Reading side-chain substitutions in a minibinder against a sugar N-acetyltransferase

A leucine on one strand of the target offered a binder two things at once: a backbone for hydrogen bonding and a nonpolar side chain to rest against. The target was UDP-4-amino-4,6-dideoxy-N-acetyl-beta-L-altrosamine N-acetyltransferase from Pseudomonadaceae, and the binder was a 66-residue miniprotein. Every structure and binding outcome described here came from computation rather than experiment.

Target sequence: MSAVPAPTFQLRPVTLDDAALLLRWRNAEPVRQCMYNTAEIALPEHQRWLQRELANPASRHLLLERDGAPVGYASLADISERHRRCTWGFNLGDASQPRGTGLRMLALLAEQVFEVLQLEKICSEVLDFNAASLRVHQRLGFVAEGRLRRHIHRPDGVFDVEVLALFAEDWRRLRGPLLAELFDE

Starting binder sequence: KRELWKIRIKMAVYSAYFPKLRAVINEVLKEYRKKGLNGKELRKLLIKRMKENGFSQETISKFETD

Predicted starting complex, target first:
């Protein structure tokens, strides 16, 4: 009899029913410590934020599902058809996820931005100590556009931010071997 | 043989765009997992189900090639 099939990854839209799940992930220590604002967020506040975001045509909010179960969250913000760019953000909900789950999520999101939305540039800002995120951005072909020095003031310190961008033409050039590596069964 | 991952990426990405398309994709994925389809069989099944559900040829064409 056959081996177990490889997992199926799929993006789906966030709905208001996801608010509590997203809040639990956002408030969990690994994710929270990588945020610009580390304060815990109460559920009613998070629900109001999500309601506003789901109504905002310049934003998209997606969950990554692995075999139907939500494992990560990704967003697009400041979607501009005129300027052909957006900004993205993400976090994984379950720290026990297999290595490469974040990379798979963002590869699918890049495909969505460049091939479905037909934009030309993805912008990202990453706290300079977030080595995992920086490594994922490097693997996806992001390039540095700047460094915002002493940009984020938190109770635990003052931090620099790396400013990164991914361009559609570069993504199309590099994606074949990467997507094969990530999704070939 | 066509590589399975190419059609699956399109399914994974486009499922976020339309509730009706997402529903069709989810039903196709259930059958794929039950039967162990290869990439050619999966693409053929997906296109068949999209036609049965009244999708335009423009939308269907996004899945006819890699």
């Amino acid at each position: 009899m056959s081996a177990v099939p490889a997992p199926t990854f799929q993006l789906r839209p966030v709905t208001l029913d996801d608010a509590a799940l997203l809040l639990r992930w956002r408030n969990a220590e690994p994710v929270r410590q990588c945020m610009y604002n580390t304060a815990e967020i109460a559920l009613p506040e998070h629900q109001r934020w999500l309601q506003r975001e789901l109504a905002n045509p310049a934003s998209r909010h997606l969950l990554l599902e692995r075999d139907g179960a939500p494992v990560g969250y990704a967003s697009l913000a400041d979607i501009s058809e005129r300027h052909r760019r957006c900004t993205w953000g993400f976090n994984l909900g379950d720290a026990s996820q297999p290595r490469g789950t974040g990379l798979r999520m963002l590869a699918l999101l890049a495909e969505q931005v460049f091939e479905v939305l037909q934009l030309e540039k993805i912008c990202s800002e990453v706290l300079d100590f977030n080595a995992a995120s920086l490594r994922v951005h490097q693997r996806l072909g992001f390039v540095a556009e700047g460094r915002l020095r002493r940009h984020i003031h938190r109770p635990d310190g003052v931090f620099d931010v790396e400013v990164l961008a991914l361009f559609a033409e570069d993504w199309r050039r590099l994606r074949g071997p990467l997507l094969a590596e990530l999704f070939d069964e | 043989k066509r590589e399975l991952w190419k059609i699956r990426i399109k399914m994974a990405v486009y499922s976020a765009y339309f509730p009706k398309l997402r529903a069709v994709i989810n039903e196709v994925l259930k059958e794929y997992r039950k039967k162990g389809l290869n990439g050619k069989e999966l693409r053929k099944l997906l296109i068949k189900r999209m036609k049965e559900n009244g999708f335009s040829q423009e939308t269907i064409s996004k899945f006819e090639t890699d």

That leucine was target Leu11. The binder's first helix lay against it and against a helical surface bearing target Leu108, Val116, Leu179 and Phe183, while its second helix reached target Thr8, Gln10 and Arg12. Each variant was made by substitution in the best design so far, initially the starting binder, and only improvements were carried forward.

The first variant, Ile9Leu/Tyr14Asn, altered the first helix, where Ile9 had nestled against target Leu108, Glu111, Leu179 and Phe183, and Tyr14 against target Val116. From what the model said, the pair likely diminished binding greatly. No reliable pose emerged. Leucine branches differently from isoleucine and asparagine offers little nonpolar surface, so either could have spoiled the fit.

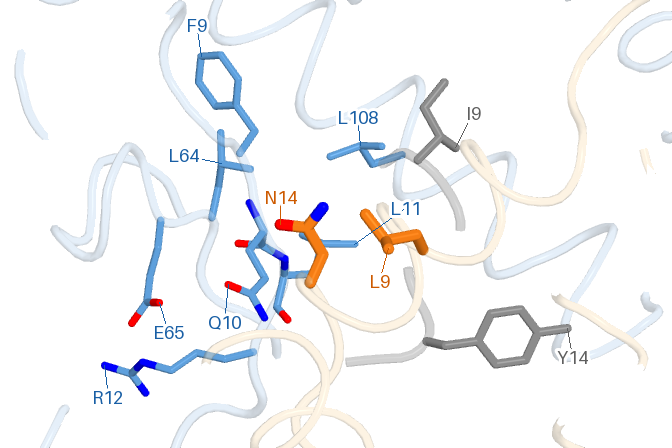
Ile9Leu/Tyr14Asn is laid onto the earlier pose, with old side chains in gray, new ones in orange and target residues, including Phe9, Leu11 and Leu108, in blue. Only one of the repeated predictions is pictured each time, with dashes for its possible hydrogen bonds; the text counts only contacts that most of the models share.

In Val13Ala/Ser15Asp, the valine had touched target Leu108, Glu111 and Gln112, and the serine had hydrogen-bonded to the backbone of target Leu11. This form was predicted to perform far worse than the best design so far. It could not be placed with confidence, perhaps because alanine left a gap or aspartate brought charge too near the target backbone.

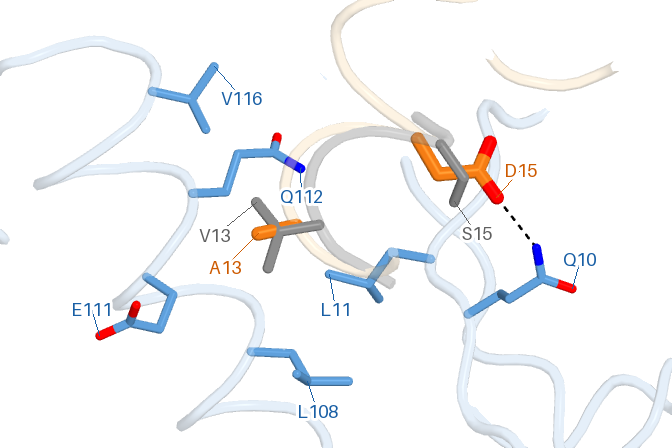
Val13Ala/Ser15Asp is shown with target Leu11, Leu108, Glu111 and Gln112.

Lys1Ser replaced the binder's first residue, which had no steady partner. It seemed inconsequential for predicted binding. The serine only grazed target Asp184, apparently too lightly to matter.

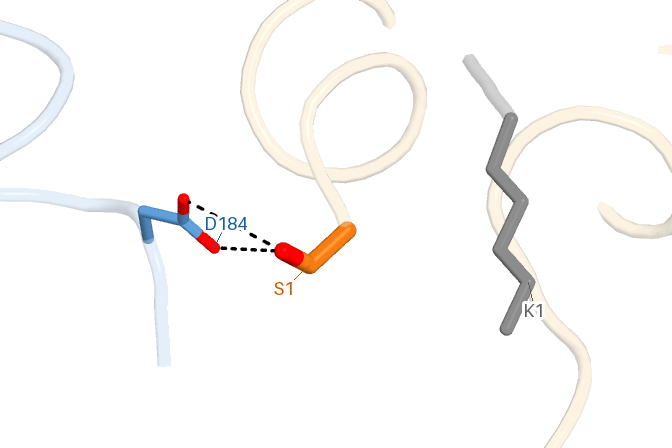
Lys1Ser appears near target Asp184, with the old binder laid onto the new pose.

Ala16Ile/Arg22Glu changed an alanine resting on target Leu11 and an arginine that lay against target Arg12 while forming a salt bridge with target Glu65. According to the model, the pair likely diminished binding. Ile16 met target Arg12 and Pro13, Glu22 faced the like charge of target Glu65, and binder Ser15 lost its bond to the strand. Crowding, repulsion or both may have been responsible.

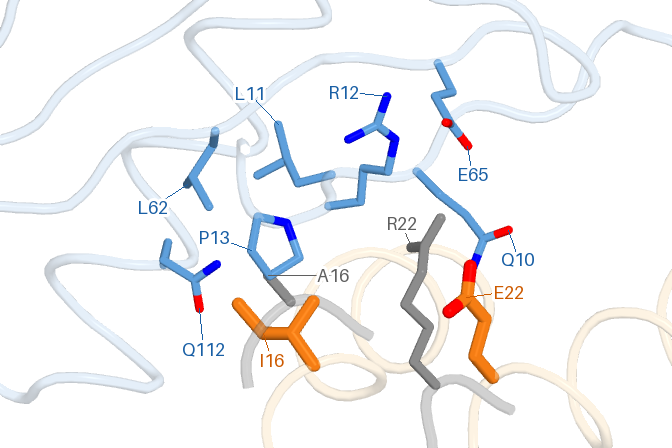
Ala16Ile/Arg22Glu is shown with target Leu11, Arg12, Pro13 and Glu65.

Tyr14Glu/Asn26Glu replaced the ring lying on target Val116 and an amide hydrogen-bonded to target Gln10. The computed performance was on a par with the best design so far. Glu14 just brushed target Val116 and Glu26 sat near target Glu65, while binder Trp5 and Arg8 gained hydrogen bonds to target Asp184 and Phe183, respectively. The old contacts were probably dispensable or compensated.

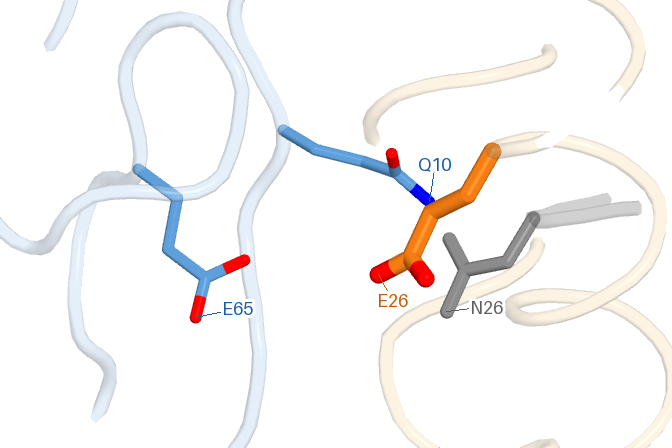
Asn26Glu is shown with target Gln10 and Glu65.

Val13Glu/Arg22Phe exchanged the valine beside target Leu108 and Glu111, along with the arginine paired with target Glu65. The combination appeared highly unfavorable to modelled binding. No trustworthy pose remained to explain why, although a carboxylate in the valine's close-packed place was a plausible cause.

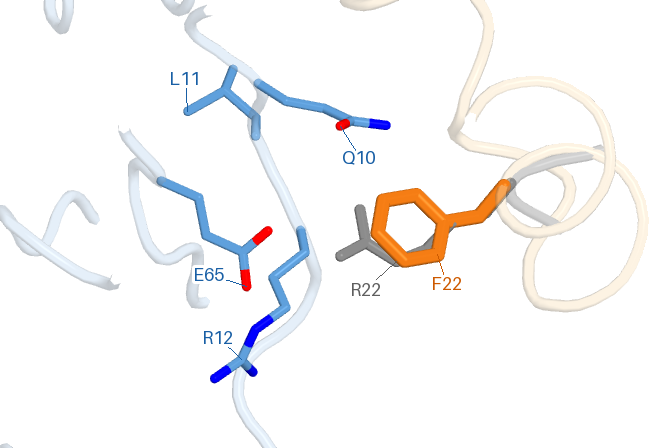
Arg22Phe is laid onto the earlier pose near target Arg12 and Glu65.

Arg22Trp changed only the arginine next to target Arg12 and Glu65. From what the model said, it likely had no effect on binding. Tryptophan still leaned on target Arg12, and binder Ala16 gained contact with target Arg12 and Pro13. Losing the salt bridge may have been balanced by relieving the repulsion between two arginines.

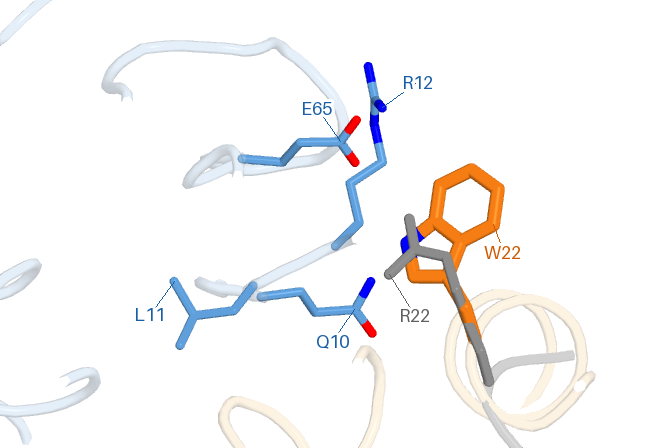
Arg22Trp is shown with target Gln10, Arg12 and Glu65.

Glu3Leu altered a first-helix residue with no lasting target contact. In the predictions, this form performed about as well as the best design so far. Leucine found no partner either, which probably explained the indifference to charge here.

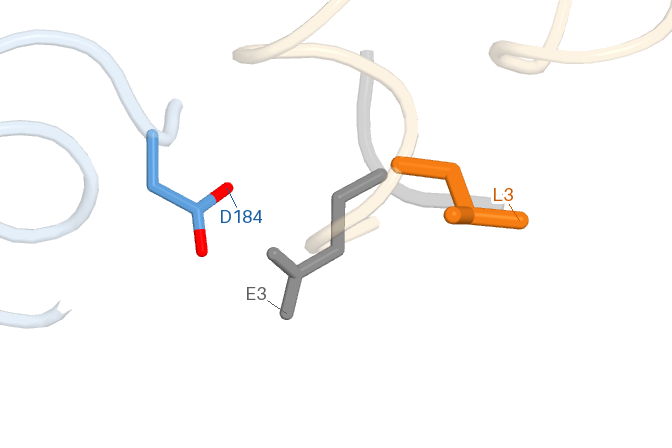
Glu3Leu is shown with target Asp184.

Val13Glu was next made alone, at the position enclosed by target Leu108, Glu111 and Gln112. It seemed strongly unfavorable to predicted binding. Again there was no dependable pose, so this substitution sufficed to reproduce the result of Val13Glu/Arg22Phe. Glutamate would presumably have had to shed water next to a leucine while being repelled by another glutamate.

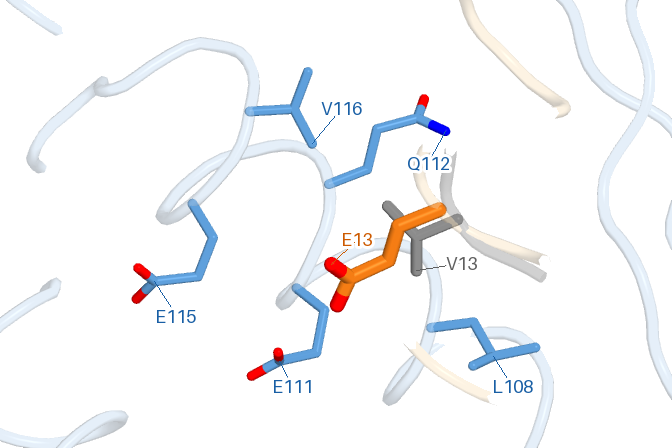
Val13Glu is laid onto the earlier pose among target Leu108, Glu111, Gln112 and Glu115.

Arg22Met returned to the arginine that bridged to target Glu65 and flanked target Arg12. The model suggested that it left binding essentially unchanged. Methionine kept the contact with target Arg12, as tryptophan had, implying that a sizeable neutral side chain could stand in for the charged one.

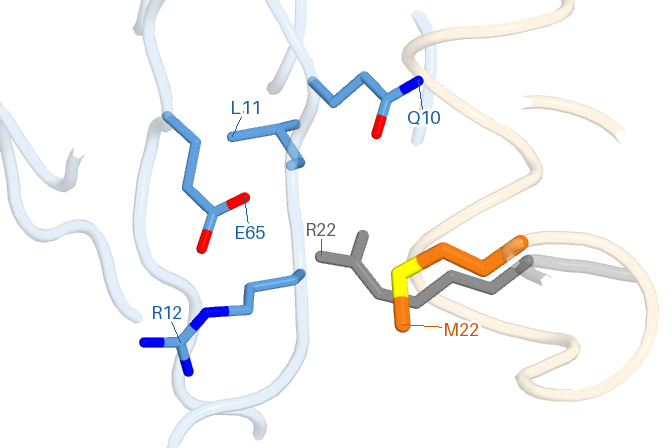
Arg22Met is shown with target Arg12 and Glu65.

Ile25Val/Leu29Tyr changed the second helix, where Ile25 had skimmed target Gln10 and Leu29 had rested on target Thr8. This form was predicted to perform better than the best design so far, and took its place. Val25 settled against target Gln10, Tyr29 stayed on target Thr8, and binder Trp5 and Arg8 gained hydrogen bonds to target Asp184 and Phe183. Pairing a smaller residue with a larger one may have seated the helix better, but neither was tested alone.

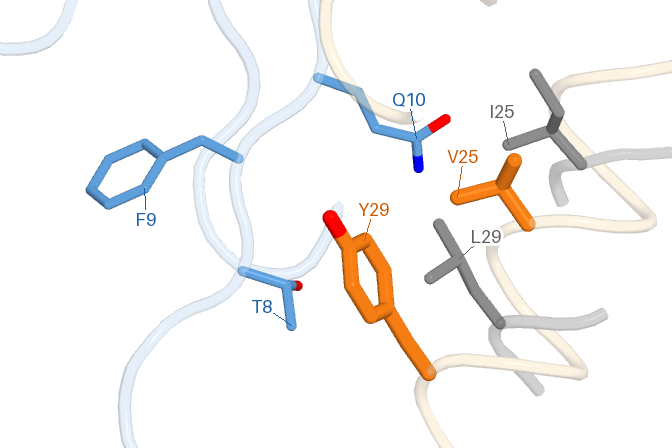
Ile25Val/Leu29Tyr is shown with target Thr8, Phe9 and Gln10.

Tyr17Ile/Val25Pro replaced a loop tyrosine lying on target Val116 and the new valine against target Gln10. Placed in the best design so far, the pair seemed unfavorable to computed binding. Both positions kept their partners, but binder Ser15 and Asn26 lost hydrogen bonds to target Gln10. Proline, which lacks a backbone amide hydrogen, may have distorted the helix, though loss of the ring could also have mattered.

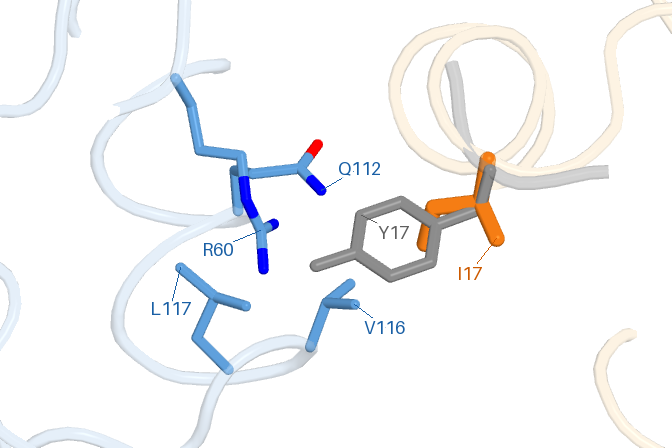
Tyr17Ile is shown with target Arg60, Gln112, Val116 and Leu117.

In Ala16Arg/Arg33Glu, the alanine had touched target Leu11 and Arg12, sharing a backbone hydrogen bond with the former, and the arginine had touched target Pro5. By the model's account, the pair likely weakened binding severely. No convincing pose was found. A long, charged arginine may not have fitted in the alanine's space, although the charge reversal at binder position 33 could not be excluded.

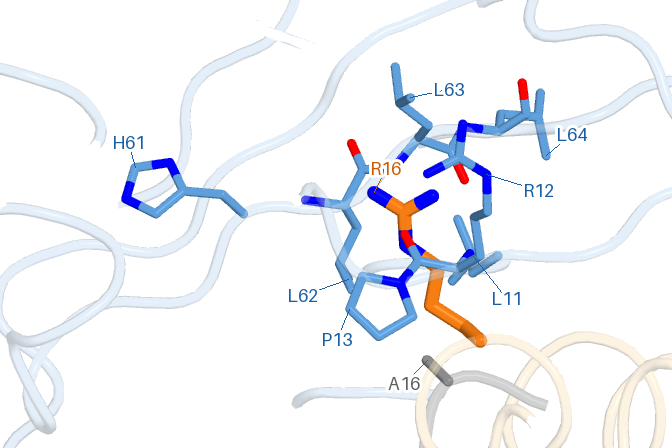
Ala16Arg is laid onto the earlier pose beside target Leu11, Arg12, Pro13 and Leu62.

Ala12Leu enlarged a residue that contacted target Leu108 and bonded backbone to backbone with target Leu11. Its predicted performance matched that of the best design so far. The pose shifted, with leucine reaching target Pro7, Leu108 and Phe183, while binder Trp5 lost hold of target Phe183 and Asp184. The added bulk apparently traded one set of contacts for another.

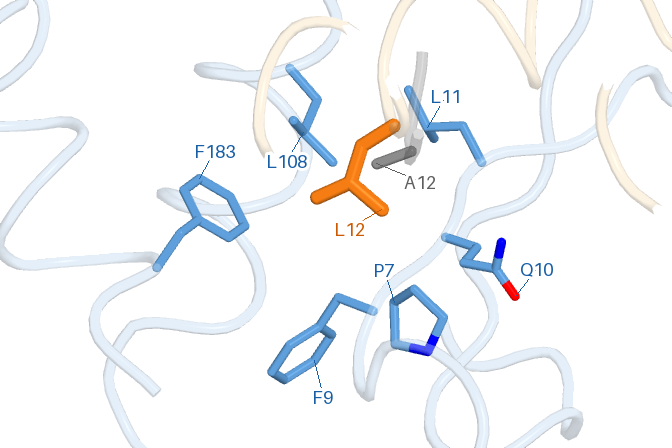
Ala12Leu is shown with target Pro7, Leu11, Leu108 and Phe183.

Arg22Met/Tyr32Leu replaced the arginine paired with target Glu65 and a tyrosine in faint contact with target Glu185. Together they appeared unfavorable to modelled binding. Met22 lay on target Arg12 and Leu32 on target Val4, while binder Trp5 and Arg8 lost their recently gained hydrogen bonds. Because Arg22Met had been neutral alone, Tyr32Leu was the likelier cause, although that earlier comparison used a different background.

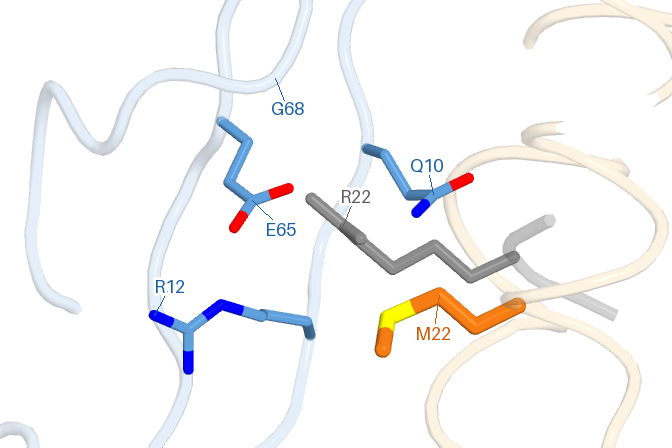
Arg22Met is shown with target Gln10, Arg12, Glu65 and Gly68.

Lys1Ser/Phe18Asn changed two loop residues, neither in steady contact with the target. From what the model said, the pair likely enhanced binding, and it was carried forward. Ser1 made a backbone hydrogen bond to target Asp184. Asn18 had no stable partner, but binder Tyr17 gained target Pro13 and Leu62, and binder Ala12 gained target Phe9. Since Lys1Ser had done little in the starting design, Phe18Asn may have helped by letting its loop rearrange, but it was never isolated.

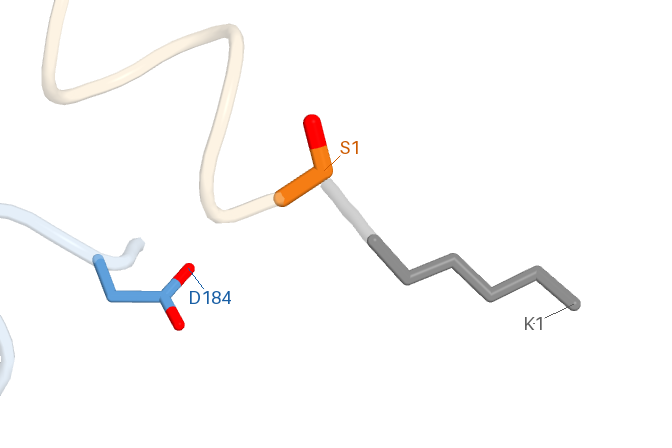
Lys1Ser is shown beside target Asp184, with the old binder laid onto the new pose.

Met11Ala/Ala16Gln replaced a methionine that scarcely reached target Gln10 and the alanine on target Leu11. This form was computed to perform far worse than the best design so far. It had no reliable pose. Every variant enlarging binder Ala16 had now fared worse, suggesting a tight space, although each had carried a second substitution.

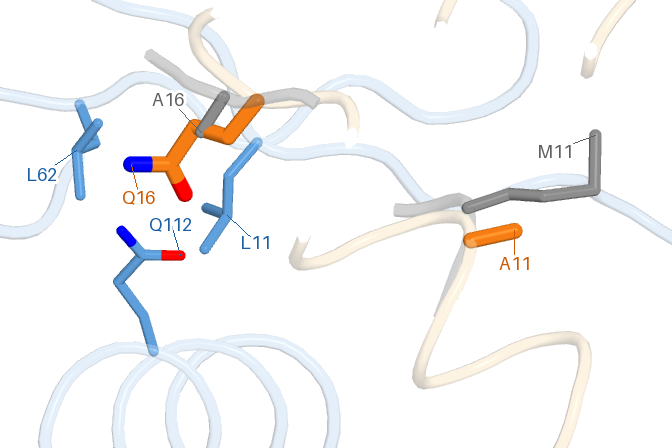
Met11Ala/Ala16Gln is shown with target Leu11, Leu62 and Gln112.

Trp5Gly removed a large first-helix side chain spread over target Leu179, Ala180, Phe183 and Asp184. It seemed favorable to predicted binding, and was kept. Glycine made only glancing contact with target Phe183 and Asp184, and binder Ser1 lost its hydrogen bond. The contacts did not explain the gain, particularly as glycine usually destabilizes a helix.

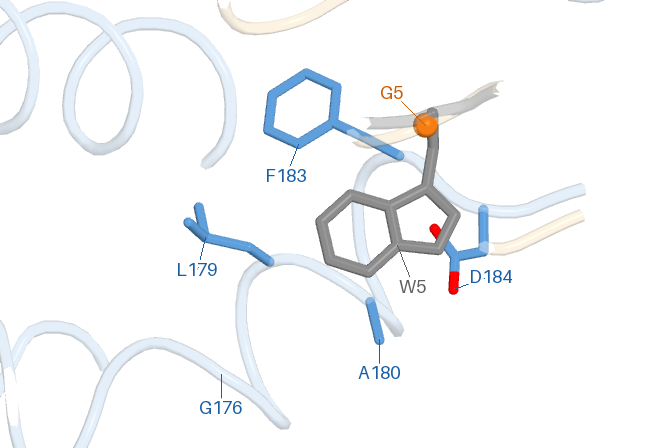
Trp5Gly is shown with target Leu179, Ala180, Phe183 and Asp184.

The best design overall combined Lys1Ser/Trp5Gly/Phe18Asn/Ile25Val/Leu29Tyr. It was predicted to bind far better than the start, with a confidently modelled interface.

Final binder sequence: SRELGKIRIKMAVYSAYNPKLRAVVNEVYKEYRKKGLNGKELRKLLIKRMKENGFSQETISKFETD

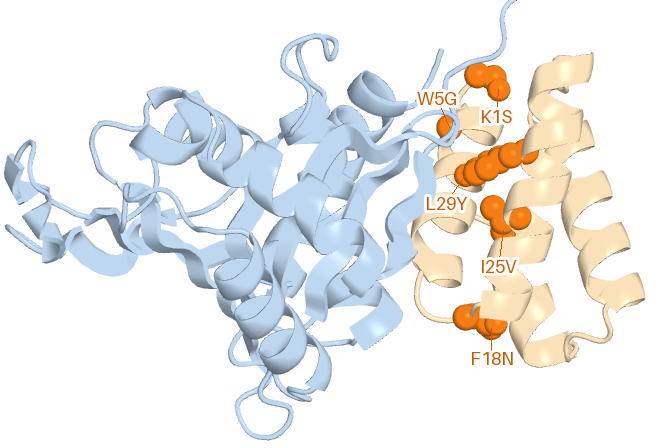
The final complex is shown with the target in pale blue, the binder in pale orange and side chains differing from the start as orange spheres.

The predictions favored a first helix with compact, nonpolar side chains at its center: Ile9 against target Leu108, Leu179 and Phe183, Val13 against target Leu108, Glu111 and Gln112, and Ala16 against target Leu11. Binder Ala12 shared a backbone hydrogen bond with target Leu11, though leucine was tolerated in its place. Around this core, binder Arg8 bonded to the backbone of target Pro7 and Phe183, Ser15 bonded to target Gln10, and the Tyr17 ring lay on target Pro13, Arg60 and Leu62.

On the second helix, the predictions favored Val25 together with Tyr29, and retention of Tyr32. Both tyrosines combined packing on target Thr8 with a hydrogen bond to nearby target backbone. Binder position 22 accepted arginine, methionine or tryptophan against target Arg12, and position 5 needed no large ring. The clearest thing to avoid was glutamate at binder position 13. On the weaker evidence of paired substitutions, the predictions also discouraged bulk at position 16, proline within the second helix, and disturbing Ile9 or Ser15.